Nanobody design against a Bacteriovoracales acylphosphatase

The target is an acylphosphatase from Bacteriovoracales, a small enzyme that hydrolyses acyl phosphates. The site spans a helix and neighbouring strands, mixing hydrophobic and charged side chains. All structures and binding outcomes here are computed, and none comes from an assay.

Target sequence: MMLEMRLTIHGRVQGVGYRYSILNHLEQNQIMVRGYVKNKPNGTVEIVGQGDVEALKDLRRFAVAGSSRSEVREIEETYLEIGEYTFDSFSIDY

Starting nanobody (VHH): QVQLQQSGGGLVQAGGSLRLSCAASGRTSRLLGMGWFRQAPGKEREFVGGIITPMDSITYADSVRGRFTISRDDAKATVYLQMNSLKPEDTAVYYCATEVLVLNRKKPGTFDIWGQGTQVTVSS

Modelled complex:
């Protein structure tokens, strides 16, 4: 089953290297997710991930745990089953 | 079409336990989640807890955390709400709800399909 996961991360998550920690985690552990991580004007971080359930579980677990300089206080999450990828890779979106 | 059939309510004394069931029937292959809500007389319907099934992502309202547990049986297309350490304040009609195209949100206005409701009454 291939899903699109959209996370909205609330907390002290901007300006603390959070987006780079997500990208580095996926790359270093070869987690097969396509999409992006992006700062939002309201102070949250948005993560969009497309992949199988196990890859998305890993991404979610890491995103909730946060990095040493961040504090994740709450997440919002939504899911959609997809038939095809709409991203080529995972990147930081500015 | 998807229909939700609820069961398991009733009268129980404070400190007791009940298990509610929400069985989905019809075209259930696209159902990615289930929410539990409750409505006491004269009050708005409030979120109790919910599950995003393929992710095993379970969330509870603060008022029930530690006392209520959500579980599932995928073979039966059924989600359960185990309610322990019941209090008179838990007295309400309990509803399960789902969305066909899955946005699992905690607000009742975002759900398309509702169960019929199950009365839970907790006596002091």
């Amino acid at each position: 089953m291939m899903l699109e996961m959209r996370l909205t991360i609330h907390g002290r998550v901007q300006g603390v290297g959070y987006r780079y920690s997500i990208l580095n985690h996926l790359e270093q552990n070869q987690i097969m997710v396509r999409g992006y991580v992006k700062n939002k004007p309201n102070g949250t971080v948005e993560i969009v991930g497309q992949g199988d359930v196990e890859a998305l579980k890993d991404l979610r677990r890491f995103a909730v745990a946060g990095s040493s300089r961040s504090e994740v206080r709450e997440i919002e999450e939504t899911y959609l089953e997809i038939g095809e990828y709409t991203f080529d890779s995972f990147s930081i979106d500015y | 079409q998807v229909q939700l059939q609820q069961s398991g309510g009733g009268l129980v004394q404070a400190g007791g336990s009940l298990r509610l069931s929400c069985a989905a029937s019809g075209r259930t292959s696209r159902l990615l989640g289930m929410g539990w809500f409750r409505q006491a007389p004269g009050k708005e319907r409030e979120f109790v807890g919910g599950i995003i099934t393929p992710m095993d992502s379970i969330t509870y309202a603060d008022s029930v955390r530690g006392r209520f547990t959500i579980s599932r049986d995928d073979a039966k297309a059924t989600v359960y709400l185990q309610m322990n350490s019941l209090k008179p304040e838990d007295t309400a009609v309990y509803y399960c709800a789902t969305e066909v195209l899955v946005l699992n949100r905690k607000k009742p206005g975002t759900f398309d399909i509702w169960g019929q409701g199950t009365q839970v009454t907790v006596s002091s």

Numbering is sequential along each chain, with no antibody scheme. Each step changes the template, the best binder so far.

Step 1 examines G33R in CDR1. The starting binder cannot be placed reliably, so Gly33 has no known contacts. Predicted binding is greatly enhanced, and the variant becomes the template. Arg33 makes no consistent target contact, so the benefit may be indirect, perhaps through loop shape.

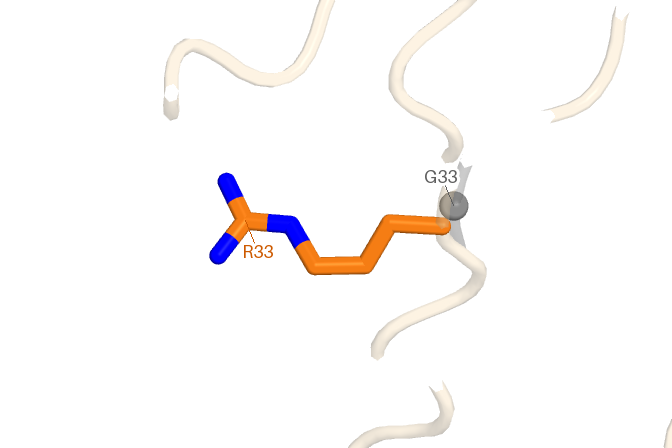
G33R, with the old side chain gray and the new one orange; target residues, blue in close-ups, are too distant to appear. In every panel, a dashed line is a polar contact in that particular model; the text goes by what most predictions agree on, which may be fewer bonds.

Step 2 combines D56Y, E99R and G109T. In CDR2, Asp56 forms a salt bridge with target Lys57; in CDR3, Glu99 and Gly109 graze target Tyr79 and Thr78 respectively. The computed reading is a large loss in affinity, so the template stays. No reliable binding arrangement remains, possibly in part because the salt bridge is gone.

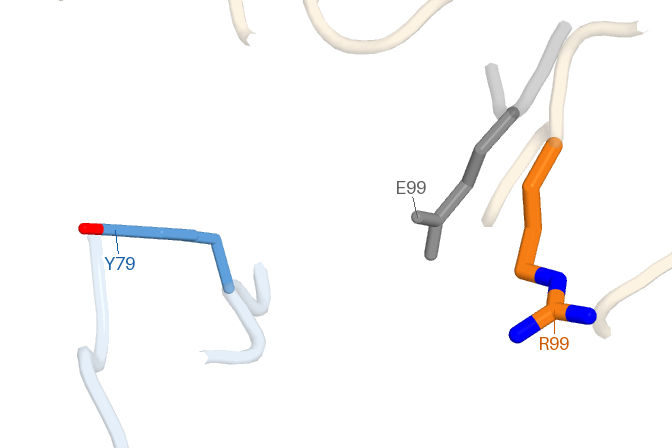
E99R overlaid on the template's pose, beside target Tyr79.

Step 3 brings S29D and L31I to CDR1 and T53V to CDR2, all at positions without consistent target contact. Introduced together, they are a predicted improvement for binding and are carried forward. The new residues make no lasting contact either, leaving the gain unexplained.

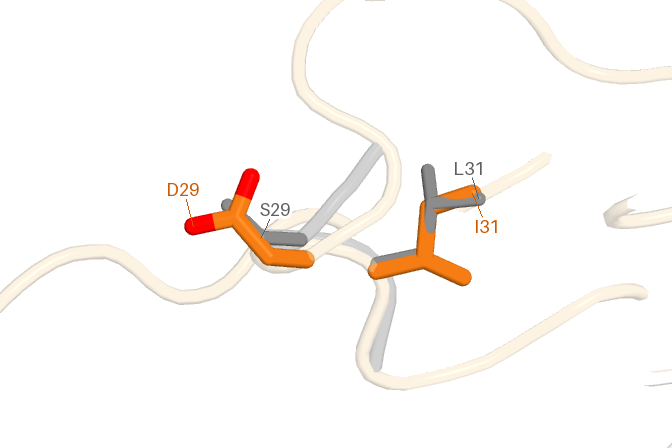
S29D and L31I, with no target residue near enough to draw.

Step 4 is S57N, where binder Ser57 hydrogen-bonds to target Arg60 and Glu77. If we introduce it, we expect looser binding, and it is dropped. The binder shifts, with Asn57 bonding to the backbone of target Val64 and Val72. The Asp56 salt bridge and CDR3 contacts with target Met1 and Glu81 are lost, suggesting that the longer amide fits serine's place poorly.

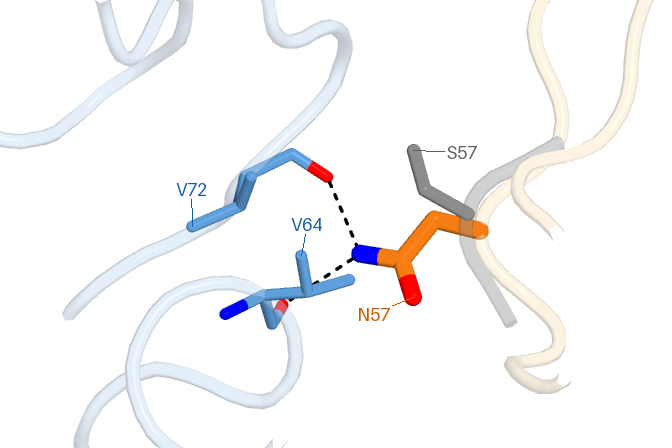
S57N with target Val64 and Val72, the old binder overlaid on the new pose.

Step 5 examines S57T, L101A and L103D. Ser57 bonds as before, while Leu101 rests against target Met1 and Glu81. Leu103 lies against target Glu81 and Ile82, with a backbone hydrogen bond to the former. Predicted binding is greatly diminished, and the template stands. Thr57 and Asp103 only brush the target, and Ala101 loses Met1. Reduced hydrophobic packing and an acid near Glu81 may both contribute.

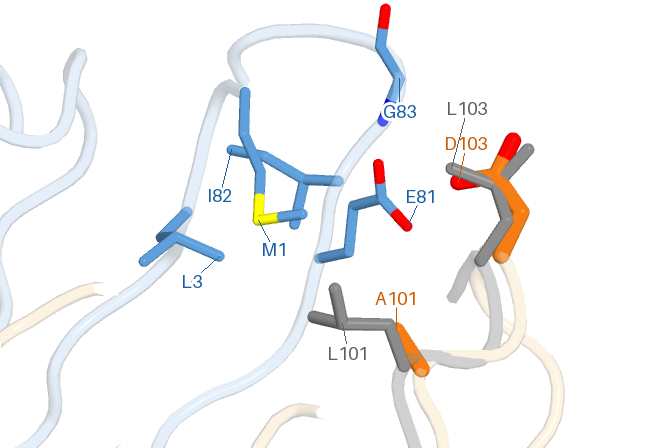
L103D and L101A among target Met1, Leu3, Glu81, Ile82 and Gly83.

Step 6 tries R30E, D56S and P108V. Arg30 and Asp56 form salt bridges with target Glu81 and Lys57 respectively, and Pro108 touches target Leu80. The prediction is a large loss in affinity, and none is kept. The binder can no longer be placed with confidence, plausibly because both charge pairs are disrupted.

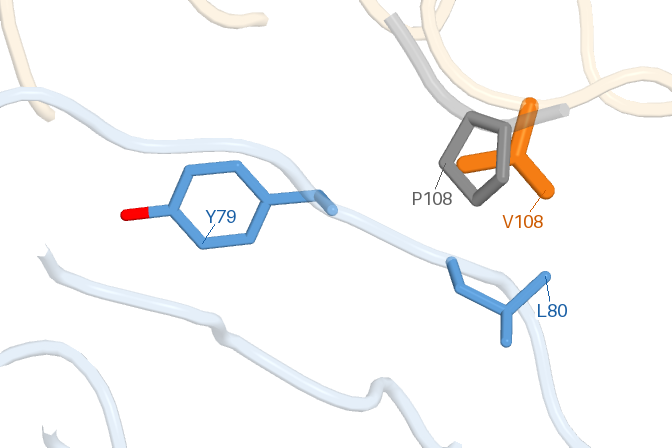
P108V overlaid on the template's pose, near target Tyr79 and Leu80.

Step 7 joins R30I, I52L and L103I. Arg30 pairs with target Glu81, Ile52 sits against target Glu77 and Tyr79, and Leu103 meets target Glu81 and Ile82. In this binder the set is a major predicted setback and is discarded. Ile30 loses the salt bridge, Leu52 loses Glu77, and Ile103 loses Ile82 and the backbone bond. Side-chain branching may matter alongside charge.

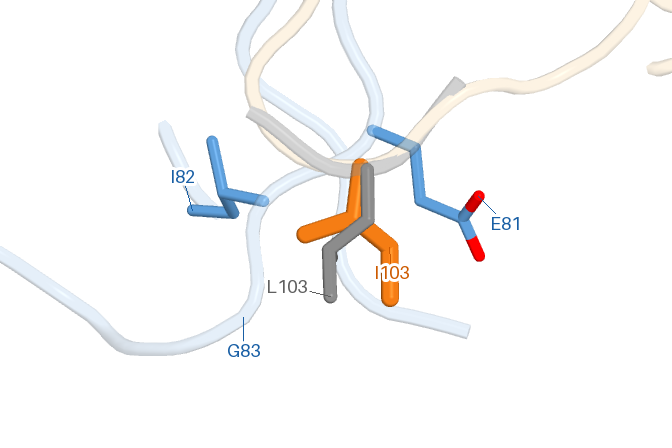
L103I beside target Glu81, Ile82 and Gly83.

Step 8 is V100P, at a CDR3 valine with no regular target contact. If we introduce it, we expect tighter binding, and it enters the template. Pro100 also stays off the target. However, binder Pro54 gains packing against target Met1 and Leu3, and Asn104 bonds to the backbone of target Gly83, while Pro108 leaves Leu80. Proline restricts the backbone and may favor a useful loop shape.

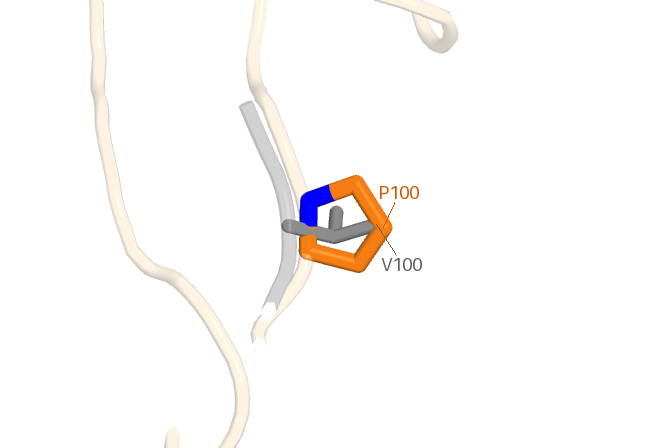
V100P, with no target residue near enough to draw.

Step 9 examines R30N, I52V and D56Y, replacing the salt-bridge partners of target Glu81 and Lys57 and the isoleucine against target Glu77 and Tyr79. Modelled binding is diminished, so the template is retained. Asn30 and Tyr56 make no lasting contacts, and Val52 reaches only Tyr79. The missing charge pairs probably contribute.

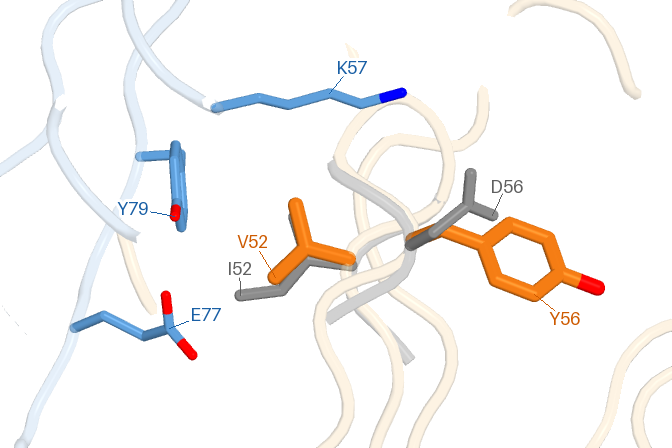
I52V and D56Y with target Lys57, Glu77 and Tyr79.

Step 10 is M55V. Binder Met55 nestles among target Leu56, Lys57, Arg60 and Tyr79, between helix and strand. The computed reading is a loss in affinity, and methionine stays. Val55 reaches only Lys57 and Tyr79, and Pro54 loses target Leu3. A short, branched side chain seems unable to fill this space.

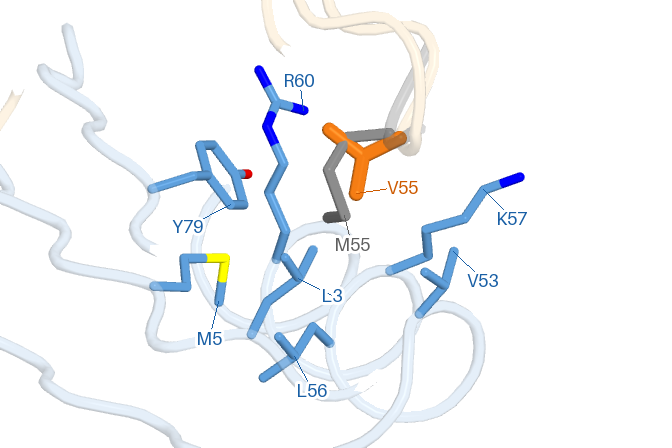
M55V among target residues including Leu56, Lys57, Arg60 and Tyr79.

Step 11 combines I52M, S57T and R105Q. Ile52 contacts target Glu77 and Tyr79, Ser57 bonds to target Arg60 and Glu77, and Arg105 leans on target Leu80. Together they are a predicted setback and are left out. Met52 keeps only Tyr79, Thr57 touches Arg60 without the hydrogen bonds, and Gln105 merely skims the strand. The Asp56 salt bridge also goes, and no single change can be blamed.

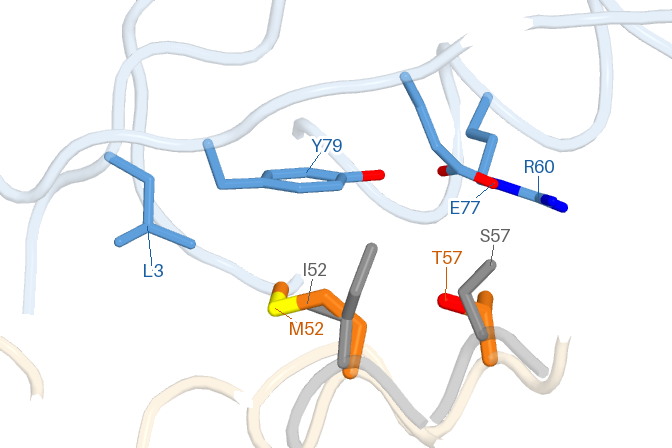
S57T and I52M with target Leu3, Arg60, Glu77 and Tyr79.

Step 12 is P54F, at the proline against target Met1 and Leu3. With this change we expect much looser binding, so proline remains. Phe54 keeps Met1 but exchanges Leu3 for target Val53. The aromatic ring may be too bulky, or CDR2 may need proline's rigidity.

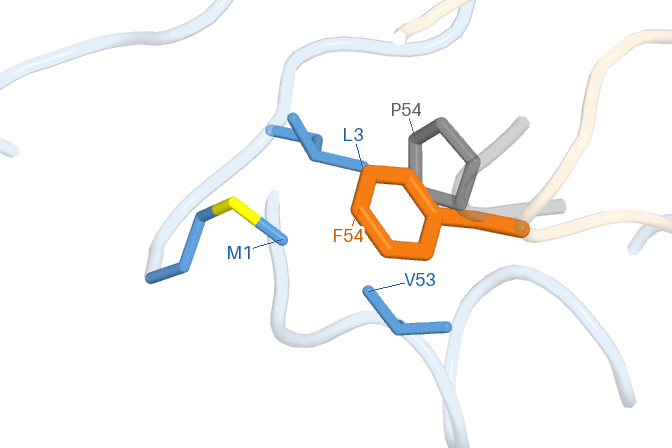
P54F beside target Met1, Leu3 and Val53.

Step 13 examines S57D, again at the serine bonded to target Arg60 and Glu77. Predicted binding is diminished, and the change is dropped. Asp57 forms a salt bridge with Arg60 but lies close to the negative Glu77, and binder contacts with target Leu3, Leu80 and Gly83 disappear. Repulsion probably offsets the new attraction.

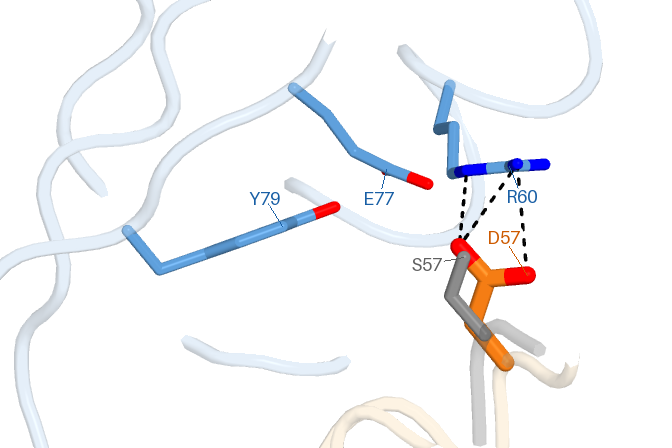
S57D with target Arg60, Glu77 and Tyr79.

Step 14 tries D56W, S57R and R105Y. The old residues engage target Lys57, the Arg60 and Glu77 pair, and Leu80 respectively. The prediction is a large loss in affinity, and the template holds. Trp56 makes no consistent contact, and Tyr105 only grazes Leu80. Arg57 pairs with Glu77 but approaches the positive Arg60, apparently mirroring aspartate's problem.

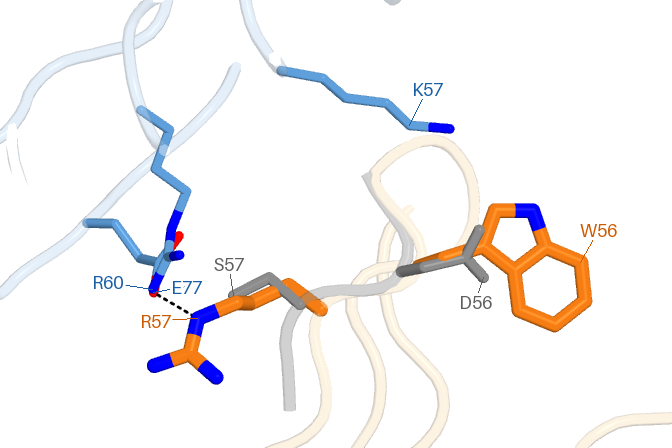
S57R and D56W with target Lys57, Arg60 and Glu77.

Step 15 joins P54S, S57P and L101I. Pro54 and Leu101 both touch target Met1, along with Leu3 and Glu81 respectively, and Ser57 bonds to target Arg60 and Glu77. Introduced into this binder, the changes are a severe predicted setback and are set aside. No dependable complex emerges. Removing one proline and adding another could distort CDR2, but there are no contacts to confirm this.

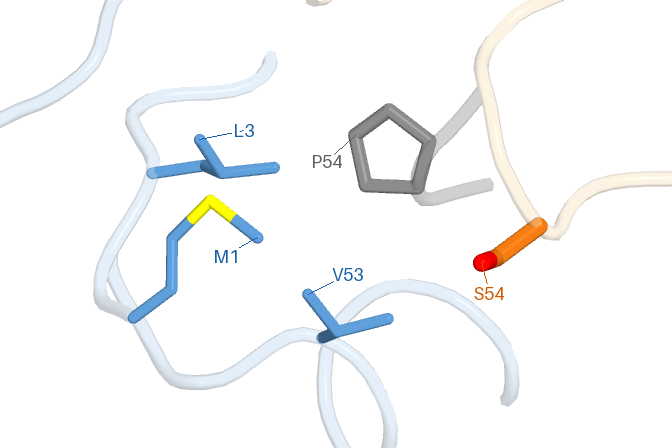
P54S overlaid on the template's pose, near target Met1, Leu3 and Val53.

Step 16 is N104T. Binder Asn104 bonds backbone to backbone with target Glu81, and also to the backbone of target Gly83. If we introduce it, we expect far looser binding, so asparagine stays. Thr104 only brushes target Leu80, binder Val102 takes over the backbone pairing with Glu81, and Pro54 loses its packing. The branched threonine may push CDR3 out of register with the strand.

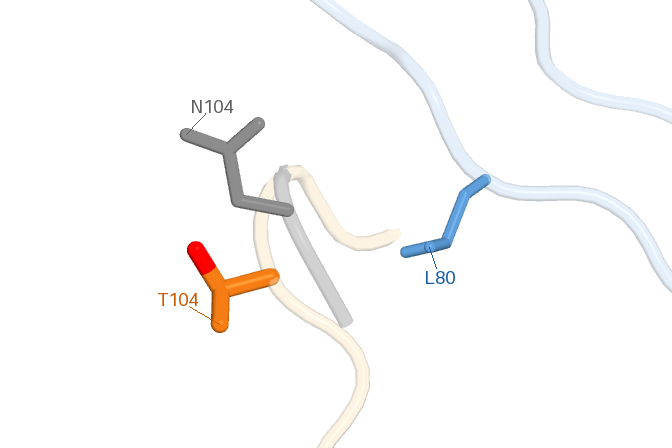
N104T near target Leu80, the old binder overlaid on the new pose.

Step 17 examines M55W, at the methionine among target Leu56, Lys57, Arg60 and Tyr79. Computed binding is greatly diminished, and the template is kept. Trp55 reaches target Leu3 and Val53 but loses Leu56 and Arg60, while binder Ile52 and Pro54 give up contacts. As with valine, shape seems to matter more than hydrophobicity, here because the ring may displace its neighbours.

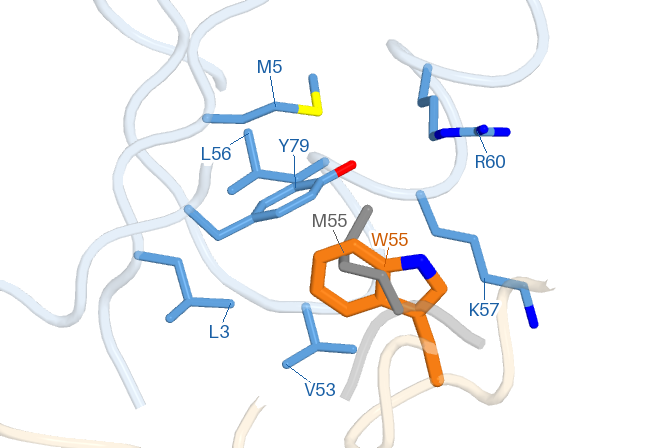
M55W among target residues including Leu3, Val53, Leu56, Lys57, Arg60 and Tyr79.

The best design overall carries S29D, L31I, G33R, T53V and V100P. It has a confidently modelled interface and is predicted to bind far better than the start.

Final sequence: QVQLQQSGGGLVQAGGSLRLSCAASGRTDRILRMGWFRQAPGKEREFVGGIIVPMDSITYADSVRGRFTISRDDAKATVYLQMNSLKPEDTAVYYCATEPLVLNRKKPGTFDIWGQGTQVTVSS

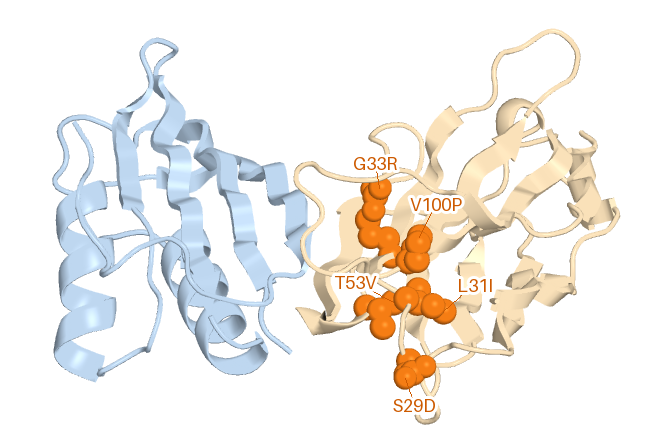
The final complex, with the target pale blue, the binder pale orange and side chains that differ from the start as orange spheres.

The predictions favor a CDR2 fitted closely to the target's helix and strands. That means a compact Pro54 against target Met1 and Leu3, a long, flexible Met55 between the helix and target Tyr79, and a small, neutral Ser57 bonding to the oppositely charged target Arg60 and Glu77. In CDR3 they favor Asn104, bonded to the target backbone at Glu81 and Gly83. Single changes support each of these preferences.

Evidence from combined changes also favors keeping Arg30 and Asp56 opposite target Glu81 and Lys57, Ile52 with Leu32 on target Tyr79 (Leu32 itself is untested), and the packing of Leu101, Leu103 and Arg105. Away from direct contact, Arg33 and Pro100 are favored, possibly for loop shape. The predictions argue against large aromatics at binder positions 54 and 55, a short branched residue at 55, charge or extra bulk at 57, threonine at 104, and giving up the salt bridges.